Scientist: What surface of the target does this antibody cover?

Colleague: It covers two helices and their neighboring loops on a Roadblock/LAMTOR2 domain-containing protein from unclassified Nitrososphaerota. All structures and binding effects here come from computation, not measurement.

Scientist: The target sequence is: MGLSLINQMAQEYTLELDSLCNTVLNVNENIQAVSVINKQGRAVHKIARTGTGLPMQEQENEMLLMQAAITISMGRDFDEPLGEIGYVHVERKNLSLFSFPIGDYIVLVTSKAAIGSISLARKVATAVRRYKILP

The starting Fv, numbered sequentially along each chain, is: VH: QVQLVQSGAEVKKPGASVKVSCKASGYTFTDSFINWVRQAPGQGLEWMGEIKPEDGFTYYDEKFQGRVTMTRDTSISTAYMELSRLRSDDTAVYYCARRSLYSPNGFPYWGQGTTVTVSS VL: DIQMTQSPSFLSASVGDRVTITCRASQSVNNFLAWYQQKPEKAPKRLIYKASTLQSGVPSRFSGSGSGTEFTLTISSLQPEDFATYYCQQYGDIDYTFGQGTKLEIK

Structure prediction before any mutation:
């Protein structure tokens, strides 16, 4: 495999994560940010609408991502009797958070609160299933 | 060399159904999505939906929801699109197109098209 | 759905001309846009993806530019084999949409 082909494969993998996040962001104008996070709760890719930053310190944001990962991990204890988690929705007064497990990763979505949450979650889940995330 | 070969032309009456096949070769069938796009005579391209051959997952454009069914048979690397309750405005060329899981940037590979004519 | 509007709808030009086709999106698609060439009775052929990346095997006279809501396909020196209809397609949304097409006729 030549150097040019290796570079092309690396660019395509990066594009897939960016394309995934943009597709999810475009599901609804009220989605503010989309993150792909690993099992340890660390973001490996993130995209956000301009002017939609969370009113939190960076350490607080990292803890939020880690909480999402832990929630998914702990929920797997019930996979045998109940099946695998489809997604997790946390509705706060000022923010909706959605976590979509995909392979060894989680797609975390933040949106404005109280916006047709079931329809939004179903569309995001569909968008996520149209991608395959490697490592 | 990636190749998508579609079934032959069909002539149908209003109210009938049509099932178009798309046989893939030159790549691992389950490593891609198959999209269906149609083109009425003298008109532009219209995306209909997509199937993921690995697990059979489908997503349809709203315009076709309830009338289209996309399926596949992985043992023969073949995707199918079935459109029911045909109307005269369903007369079109129907294309299958491959979307790569690894480079999801539009459709680099297309079938030759299948002409479906709906007339009384 | 994101609406894609191409201009012009028809274009007549001579061999050697520089030709520009524009595509506008009703909302941002970032750089997730492809251009296709379709000759009569043939399937479309992808020319450009990610707004500006040239498909392998496509002549270098074809180029694409733009991001967000405005995109341009340019043919720097028109050749007789470039007679075709050109379509843009956005894939920055879950529902893919095509522009209405630009028919290019060679004088």
């Amino acid at each position: 495999m030549g150097l040019s082909l290796i570079n092309q494969m690396a660019q395509e993998y990066t594009l897939e994560l960016d394309s995934l996040c943009n597709t999810v962001l475009n599901v609804n104008e009220n989605i503010q940010a989309v993150s792909v996070i690993n099992k340890q709760g660390r973001a490996v890719h993130k995209i956000a609408r301009t002017g939609t930053g969370l009113p939190m310190q960076e350490q607080e944001n990292e803890m939020l991502l880690m909480q999402a990962a832990i929630t998914i991990s702990m929920g797997r204890d019930f996979d045998e009797p109940l099946g695998e988690i489809g997604y997790v929705h946390v509705e706060r007064k000022n923010l909706s958070l959605f976590s979509f497990p995909i392979g060894d990763y989680i797609v975390l979505v933040t949106s404005k609160a109280a916006i047709g949450s079931i329809s939004l979650a179903r569309k995001v889940a569909t968008a996520v299933r149209r991608y395959k995330i490697l490592p | 060399q990636v190749q998508l070969v579609q079934s032959g032309a069909e002539v149908k009456k209003p109210g009938a159904s049509v099932k178009v096949s798309c046989k893939a070769s030159g790549y691992t069938f389950t490593d891609s999505f198959i999209n269906w796009v149609r083109q009425a005579p003298g008109q532009g391209l219209e995306w209909m939906g997509e199937i993921k051959p690995e697990d059979g997952f489908t997503y349809y454009d709203e315009k076709f929801q309830g009338r289209v069914t996309m399926t596949r048979d992985t043992s023969i690397s073949t995707a199918y699109m079935e459109l029911s309750r045909l109307r005269s405005d369903d007369t079109a060329v129907y294309y299958c197109a491959r979307r790569s899981l690894y480079s999801p940037n539009g459709f680099p590979y297309w079938g030759q098209g299948t002409t479906v004519t709906v007339s009384s | 759905d994101i609406q894609m509007t191409q201009s012009p709808s028809f274009l007549s030009a001579s061999v050697g001309d520089r030709v520009t086709i524009t595509c506008r999106a009703s909302q941002s698609v970032n750089n997730f846009l492809a251009w296709y060439q379709q000759k009569p009775e043939k399937a479309p052929k992808r020319l450009i993806y990610k707004a500006s990346t040239l498909q392998s095997g496509v002549p270098s006279r074809f180029s694409g530019s733009g991001s967000g809501t405005e995109f341009t396909l340019t043919i720097s020196s028109l050749q007789p084999e470039d007679f075709a209809t050109y379509y843009c397609q956005q894939y920055g949304d879950i529902d893919y949409t095509f522009g209405q097409g630009t028919k290019l006729e060679i004088k």

Would ordering heavy Glu50 to Tyr with heavy Pro104 to Leu give me a better binder?

Colleague: No, a far worse one is predicted. Heavy Glu50 forms a salt bridge with target Arg130, and heavy Pro104 rests against target Glu16 and Tyr131. The variant has no reliable pose; losing the charge pair may hurt, but either replacement could be responsible.

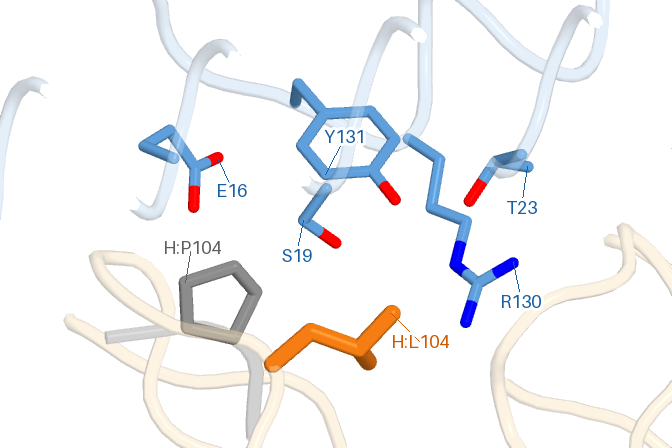
Heavy Pro104 to Leu, with the old side chain gray, the new one orange, and target residues including Glu16 and Tyr131 blue. Dashes in these pictures mark polar contacts in a single prediction; the text counts only contacts that most of the models share.

Scientist: Is heavy Asp31 to Thr with light Phe32 to Val deleterious?

Colleague: Yes, it is predicted to be. Heavy Asp31 only grazes target Lys132, whereas light Phe32 lies across target Asp18, Ser19 and Asn22. Valine may cover that helix less well, though no dependable pose confirms this, and the replacements come together.

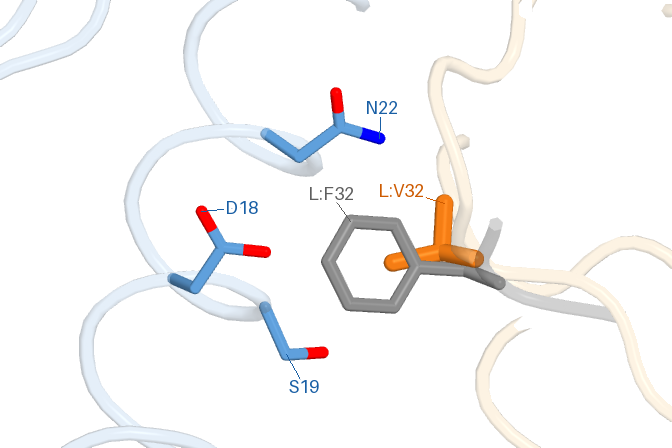
Light Phe32 to Val beside target Asp18, Ser19 and Asn22.

Scientist: What's the verdict on heavy Glu50 to Trp with heavy Leu101 to Lys?

Colleague: Unfavorable: much weaker predicted binding. The salt bridge to target Arg130 is again removed, and a positive charge replaces the leucine against target Lys132. Both are plausible costs, but the new contacts cannot be modelled confidently.

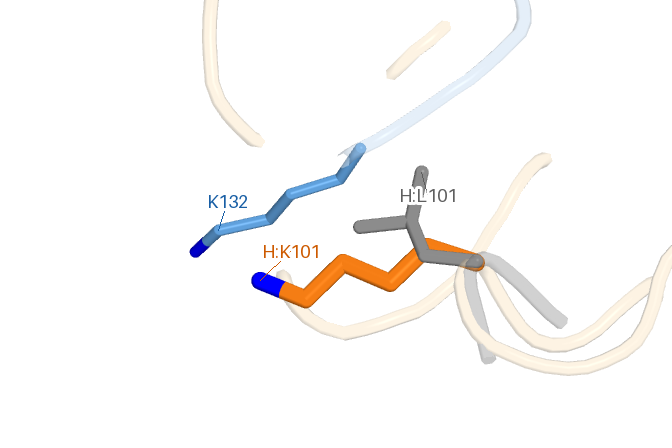
Heavy Leu101 to Lys beside target Lys132.

Scientist: Would light Gly92 to Arg hurt the antibody's grip?

Colleague: Yes, it is expected to weaken binding. The glycine's backbone hydrogen-bonds to target Asn26. The variant's pose is uncertain, so I can only infer that a long side chain fits poorly so close to the helix.

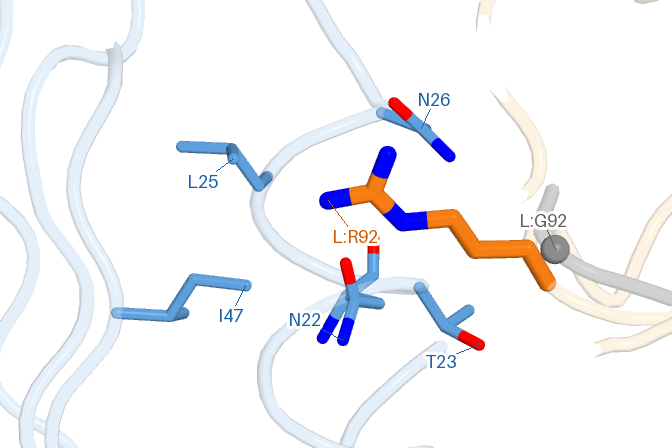
Light Gly92 to Arg, overlaid on the earlier pose, near target Asn22 and Asn26.

Scientist: Would light Asn30 to Arg with light Ile94 to Leu give me a better binder than the start?

Colleague: Yes, a better one is predicted, and it becomes the working design. Light position 30 trades a hydrogen bond with target Asn22 for a salt bridge with target Asp18. Light Leu94 keeps the backbone bond to target Arg130, while its packing shifts from that residue to target Thr23. Either replacement could supply the gain.

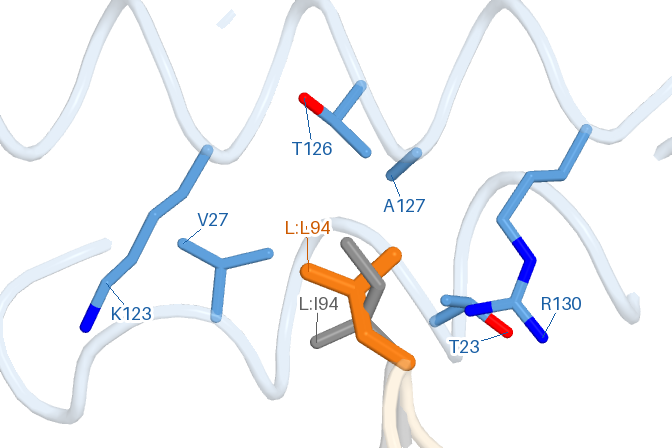
Light Ile94 to Leu among target Thr23, Thr126, Ala127 and Arg130.

Scientist: Is light Asp95 to Pro deleterious?

Colleague: Yes, severely, in the prediction. The aspartate hardly reaches target Arg130, so its contacts don't explain this, and the variant lacks a trustworthy pose. Proline restricts the backbone and may distort the loop carrying light Leu94 and Tyr96.

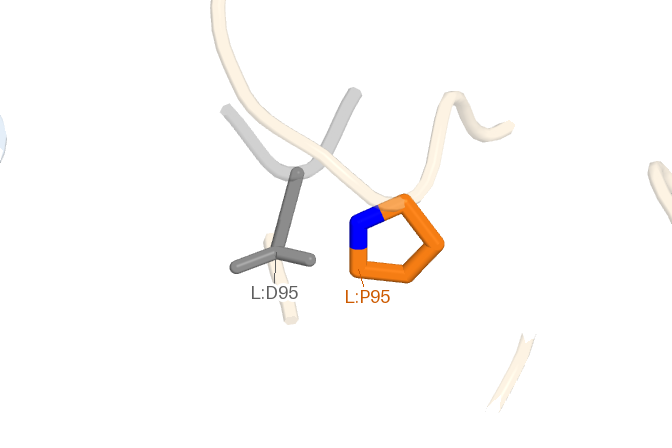
Light Asp95 to Pro, with no target residue close enough to draw.

Scientist: What's the binding verdict on light Tyr96 to Arg?

Colleague: Indifferent: no real change is predicted, so the tyrosine stays. Its hydrogen bond to target Arg130 gives way to a like charge near that residue. That sounds costly, and the contacts don't explain the tolerance.

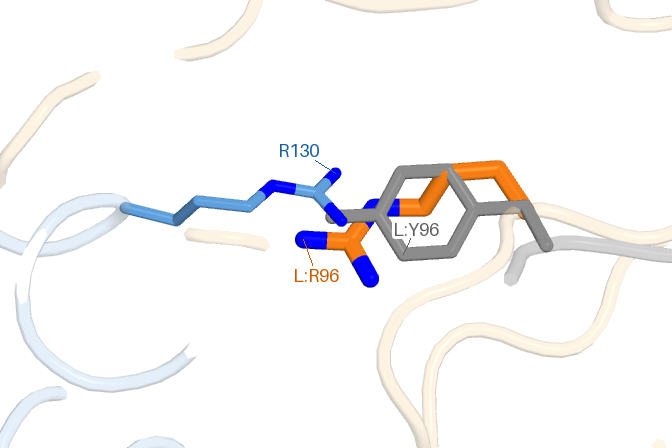
Light Tyr96 to Arg beside target Arg130.

Scientist: Would heavy Ser103 to Arg with light Phe32 to Ser loosen the grip?

Colleague: No, it is predicted to improve it, and both enter the working design. Heavy Ser103 has no steady contact, whereas arginine reaches target Glu16 and Tyr131 and hydrogen-bonds to target Ser19. Light Ser32 exchanges the ring's packing for its own hydrogen bond to target Ser19.

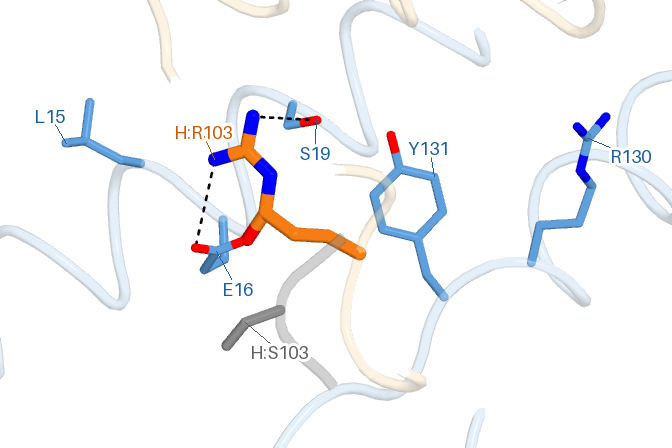
Heavy Ser103 to Arg near target Glu16, Ser19 and Tyr131, with the old binder overlaid on the new pose.

Scientist: Would taking heavy Arg103 back to Ser give me a better binder?

Colleague: No, a worse one is predicted. Serine only brushes target Glu16 and loses the contacts with target Ser19 and Tyr131. This isolates a benefit from the arginine, whose length and charge probably suit that acidic neighborhood.

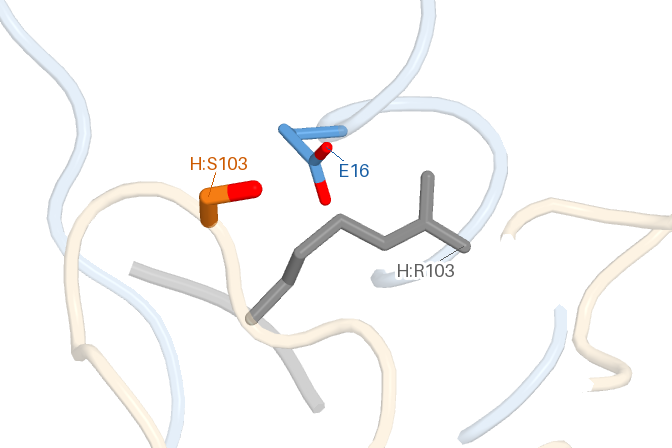
Heavy Arg103 to Ser near target Glu16, with the old binder overlaid on the new pose.

Scientist: Is heavy Arg103 to Ser deleterious when paired with heavy Leu101 to Ala?

Colleague: No, the pair is computed to be neutral, and the working design stands. Heavy Ala101 still touches target Lys132 and adds a backbone-to-backbone hydrogen bond with it. Heavy Ser103 now meets target Glu16 and the backbone of target Gln11. Since serine alone does worse, alanine appears to compensate, perhaps by letting the backbones approach.

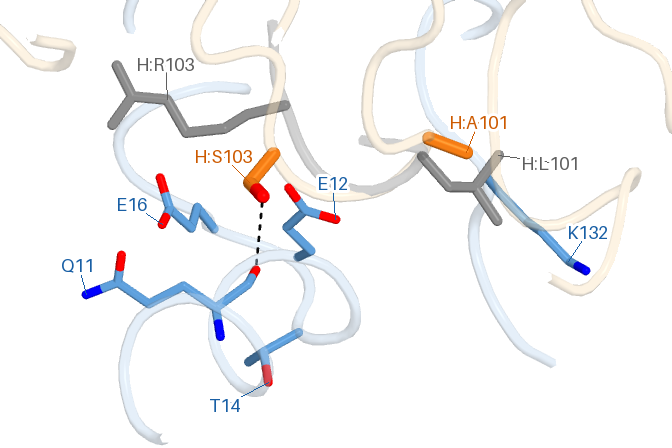
Heavy Arg103 to Ser and Leu101 to Ala near target Gln11, Glu16 and Lys132, with the old binder overlaid on the new pose.

Scientist: What's the verdict on heavy Arg103 to His with light Tyr96 to Glu?

Colleague: Unfavorable: far weaker modelled binding. Histidine keeps much the same contacts as arginine, and glutamate turns a hydrogen bond with target Arg130 into a salt bridge, so neither explains it directly. However, heavy Phe57, Tyr59 and Arg99 lose contacts with target Arg130, suggesting that its surroundings are disturbed.

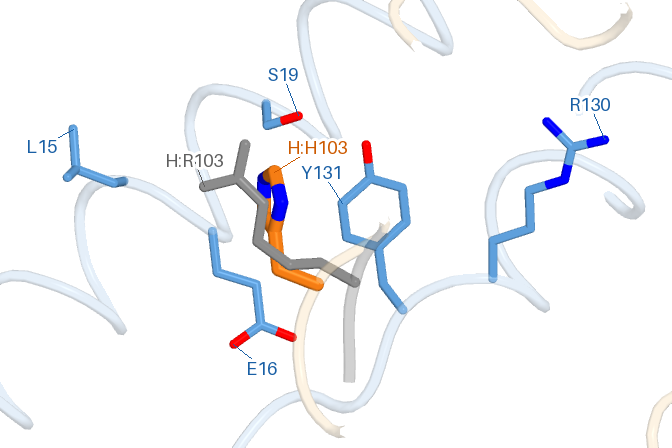
Heavy Arg103 to His near target Glu16, Ser19 and Tyr131.

Scientist: Would heavy Leu101 to Ala with light Ser32 to Phe hurt the grip?

Colleague: No, stronger binding is expected, and the working design takes both. Heavy Ala101 again adds the backbone bond to target Lys132, with which heavy Asp31 now forms a salt bridge. Light Phe32 gives up serine's hydrogen bond and covers target Asp18, Ser19 and Asn22 again. This design doesn't separate their contributions.

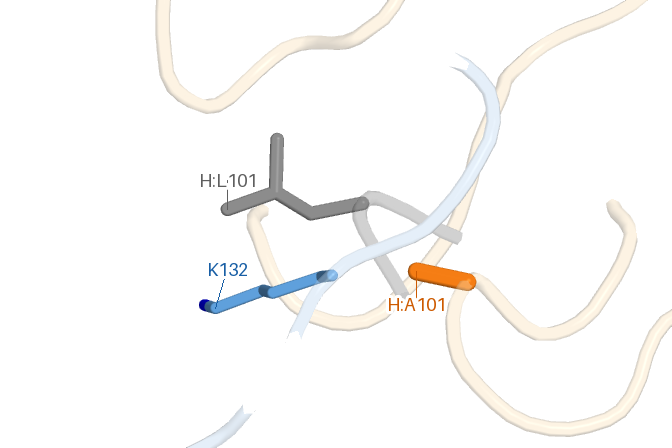
Heavy Leu101 to Ala beside target Lys132.

Scientist: Would ordering heavy Arg99 to Gln improve on what I have now?

Colleague: No, a far worse binder is predicted. Although the arginine sits near the like charge of target Arg130, it hydrogen-bonds to that residue's backbone, while glutamine scarcely makes contact. The bond, and perhaps support for the loop, seems to outweigh the repulsion.

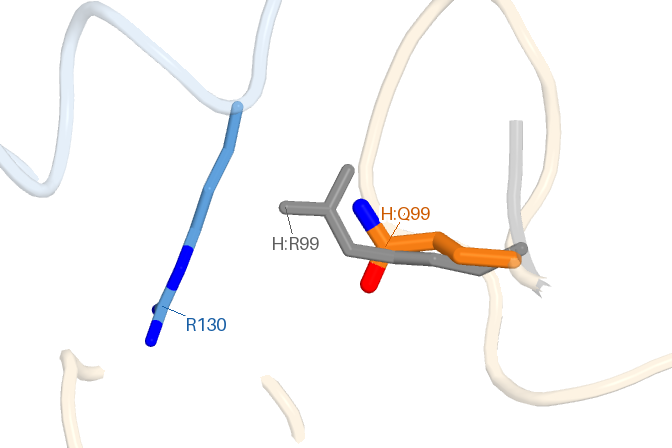
Heavy Arg99 to Gln near target Arg130, with the old binder overlaid on the new pose.

Scientist: Is light Asp93 to Gly deleterious?

Colleague: No, it is predicted to be advantageous and joins the working design. Aspartate only skims target Thr23 and Asn26, and glycine only the latter, so contacts don't account for the gain. Glycine may relax the loop or avoid the cost of partly burying a charge.

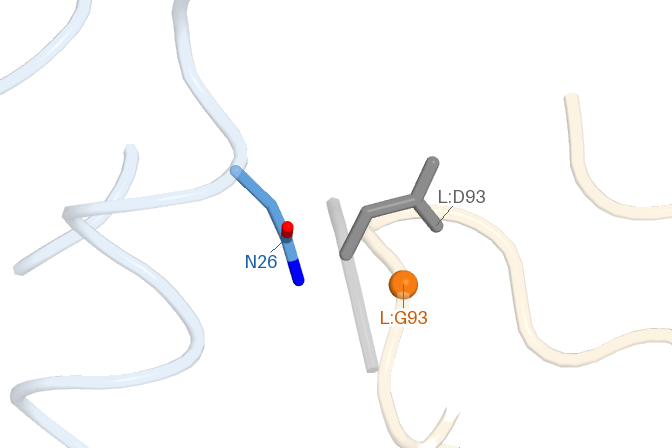
Light Asp93 to Gly beside target Asn26.

Scientist: What's the verdict on heavy Phe33 to Val with heavy Tyr102 to Val?

Colleague: Unfavorable: much weaker computed binding. Heavy Phe33 lies against target Arg130 and Tyr131, packing that valine all but loses. Heavy Val102 drops the tyrosine's contact with target Tyr13 and its backbone bond to target Glu16. Valine may be too short at either site, or both.

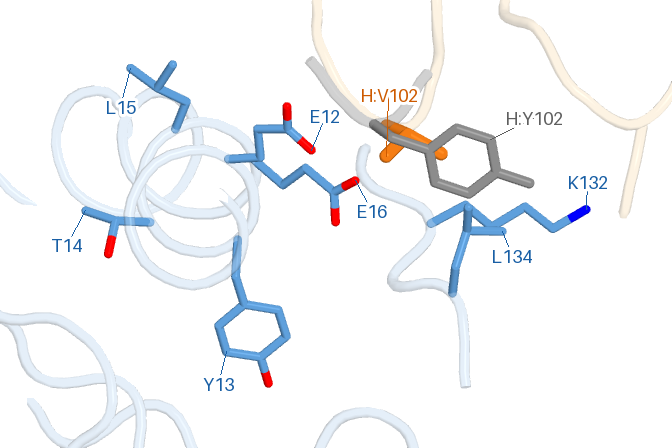
Heavy Tyr102 to Val among target Tyr13, Glu16, Lys132 and Leu134.

Scientist: Would heavy Tyr102 to Asp hurt the grip?

Colleague: Yes, it is predicted to weaken binding greatly. Tyrosine spans target Tyr13, Lys132 and Leu134 and makes that backbone bond, while aspartate retains only target Leu134. A small acid probably cannot bridge these loops, and nearby target glutamates may repel it.

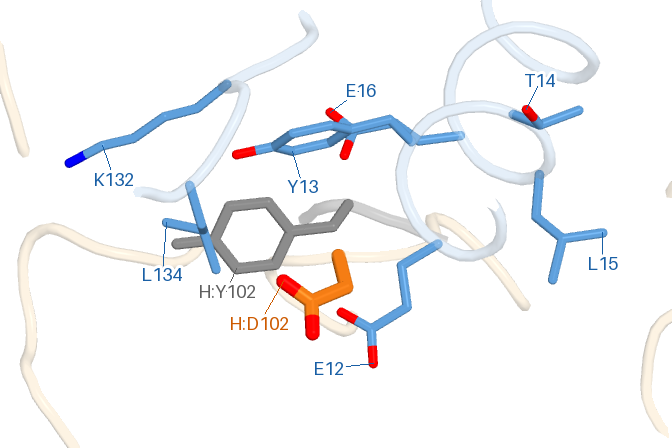
Heavy Tyr102 to Asp among target Tyr13, Glu16, Lys132 and Leu134.

Scientist: Which design comes out best overall?

Colleague: The one carrying heavy Ala101 and Arg103 with light Arg30, Gly93 and Leu94. It has a confidently modelled interface and is predicted to bind far better than the start.

Its sequence is: VH: QVQLVQSGAEVKKPGASVKVSCKASGYTFTDSFINWVRQAPGQGLEWMGEIKPEDGFTYYDEKFQGRVTMTRDTSISTAYMELSRLRSDDTAVYYCARRSAYRPNGFPYWGQGTTVTVSS VL: DIQMTQSPSFLSASVGDRVTITCRASQSVRNFLAWYQQKPEKAPKRLIYKASTLQSGVPSRFSGSGSGTEFTLTISSLQPEDFATYYCQQYGGLDYTFGQGTKLEIK

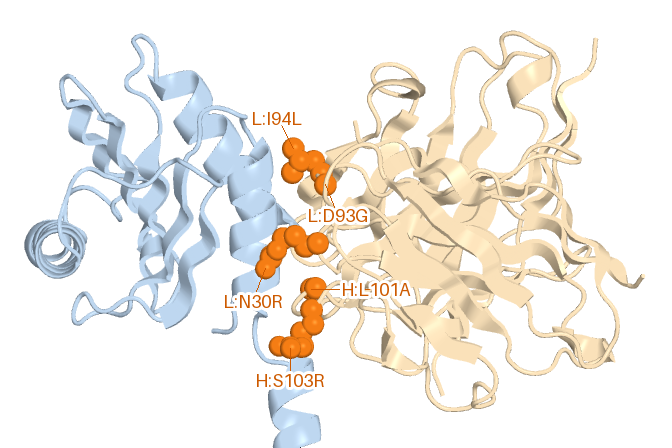
The final complex, with the target pale blue, the binder pale orange, and side chains that differ from the start as orange spheres.

Scientist: So what does this target want from a binder?

Colleague: The predictions favor surrounding target Arg130 with an acid at heavy 50, aromatic rings at heavy 33, 57 and 59, and heavy Arg99 bonding to its backbone. Of these, only heavy Arg99 is tested alone. Along the target's loops, they favor a small residue at heavy 101, tyrosine at heavy 102 and a long, positive side chain at heavy 103.

On the light chain, they favor glycines at 92 and 93. Light Arg30 facing target Asp18, light Phe32 across that helix and light Leu94 have support only from paired replacements, and serine at light 32 also appears in an improved design.

They argue against proline at light 95, arginine at light 92, shortening heavy Arg99 or Tyr102, and probably aromatics at heavy 50. Charge alone is a poor guide near target Arg130, where a design that adds a salt bridge and one that removes a like charge both have far weaker predicted binding.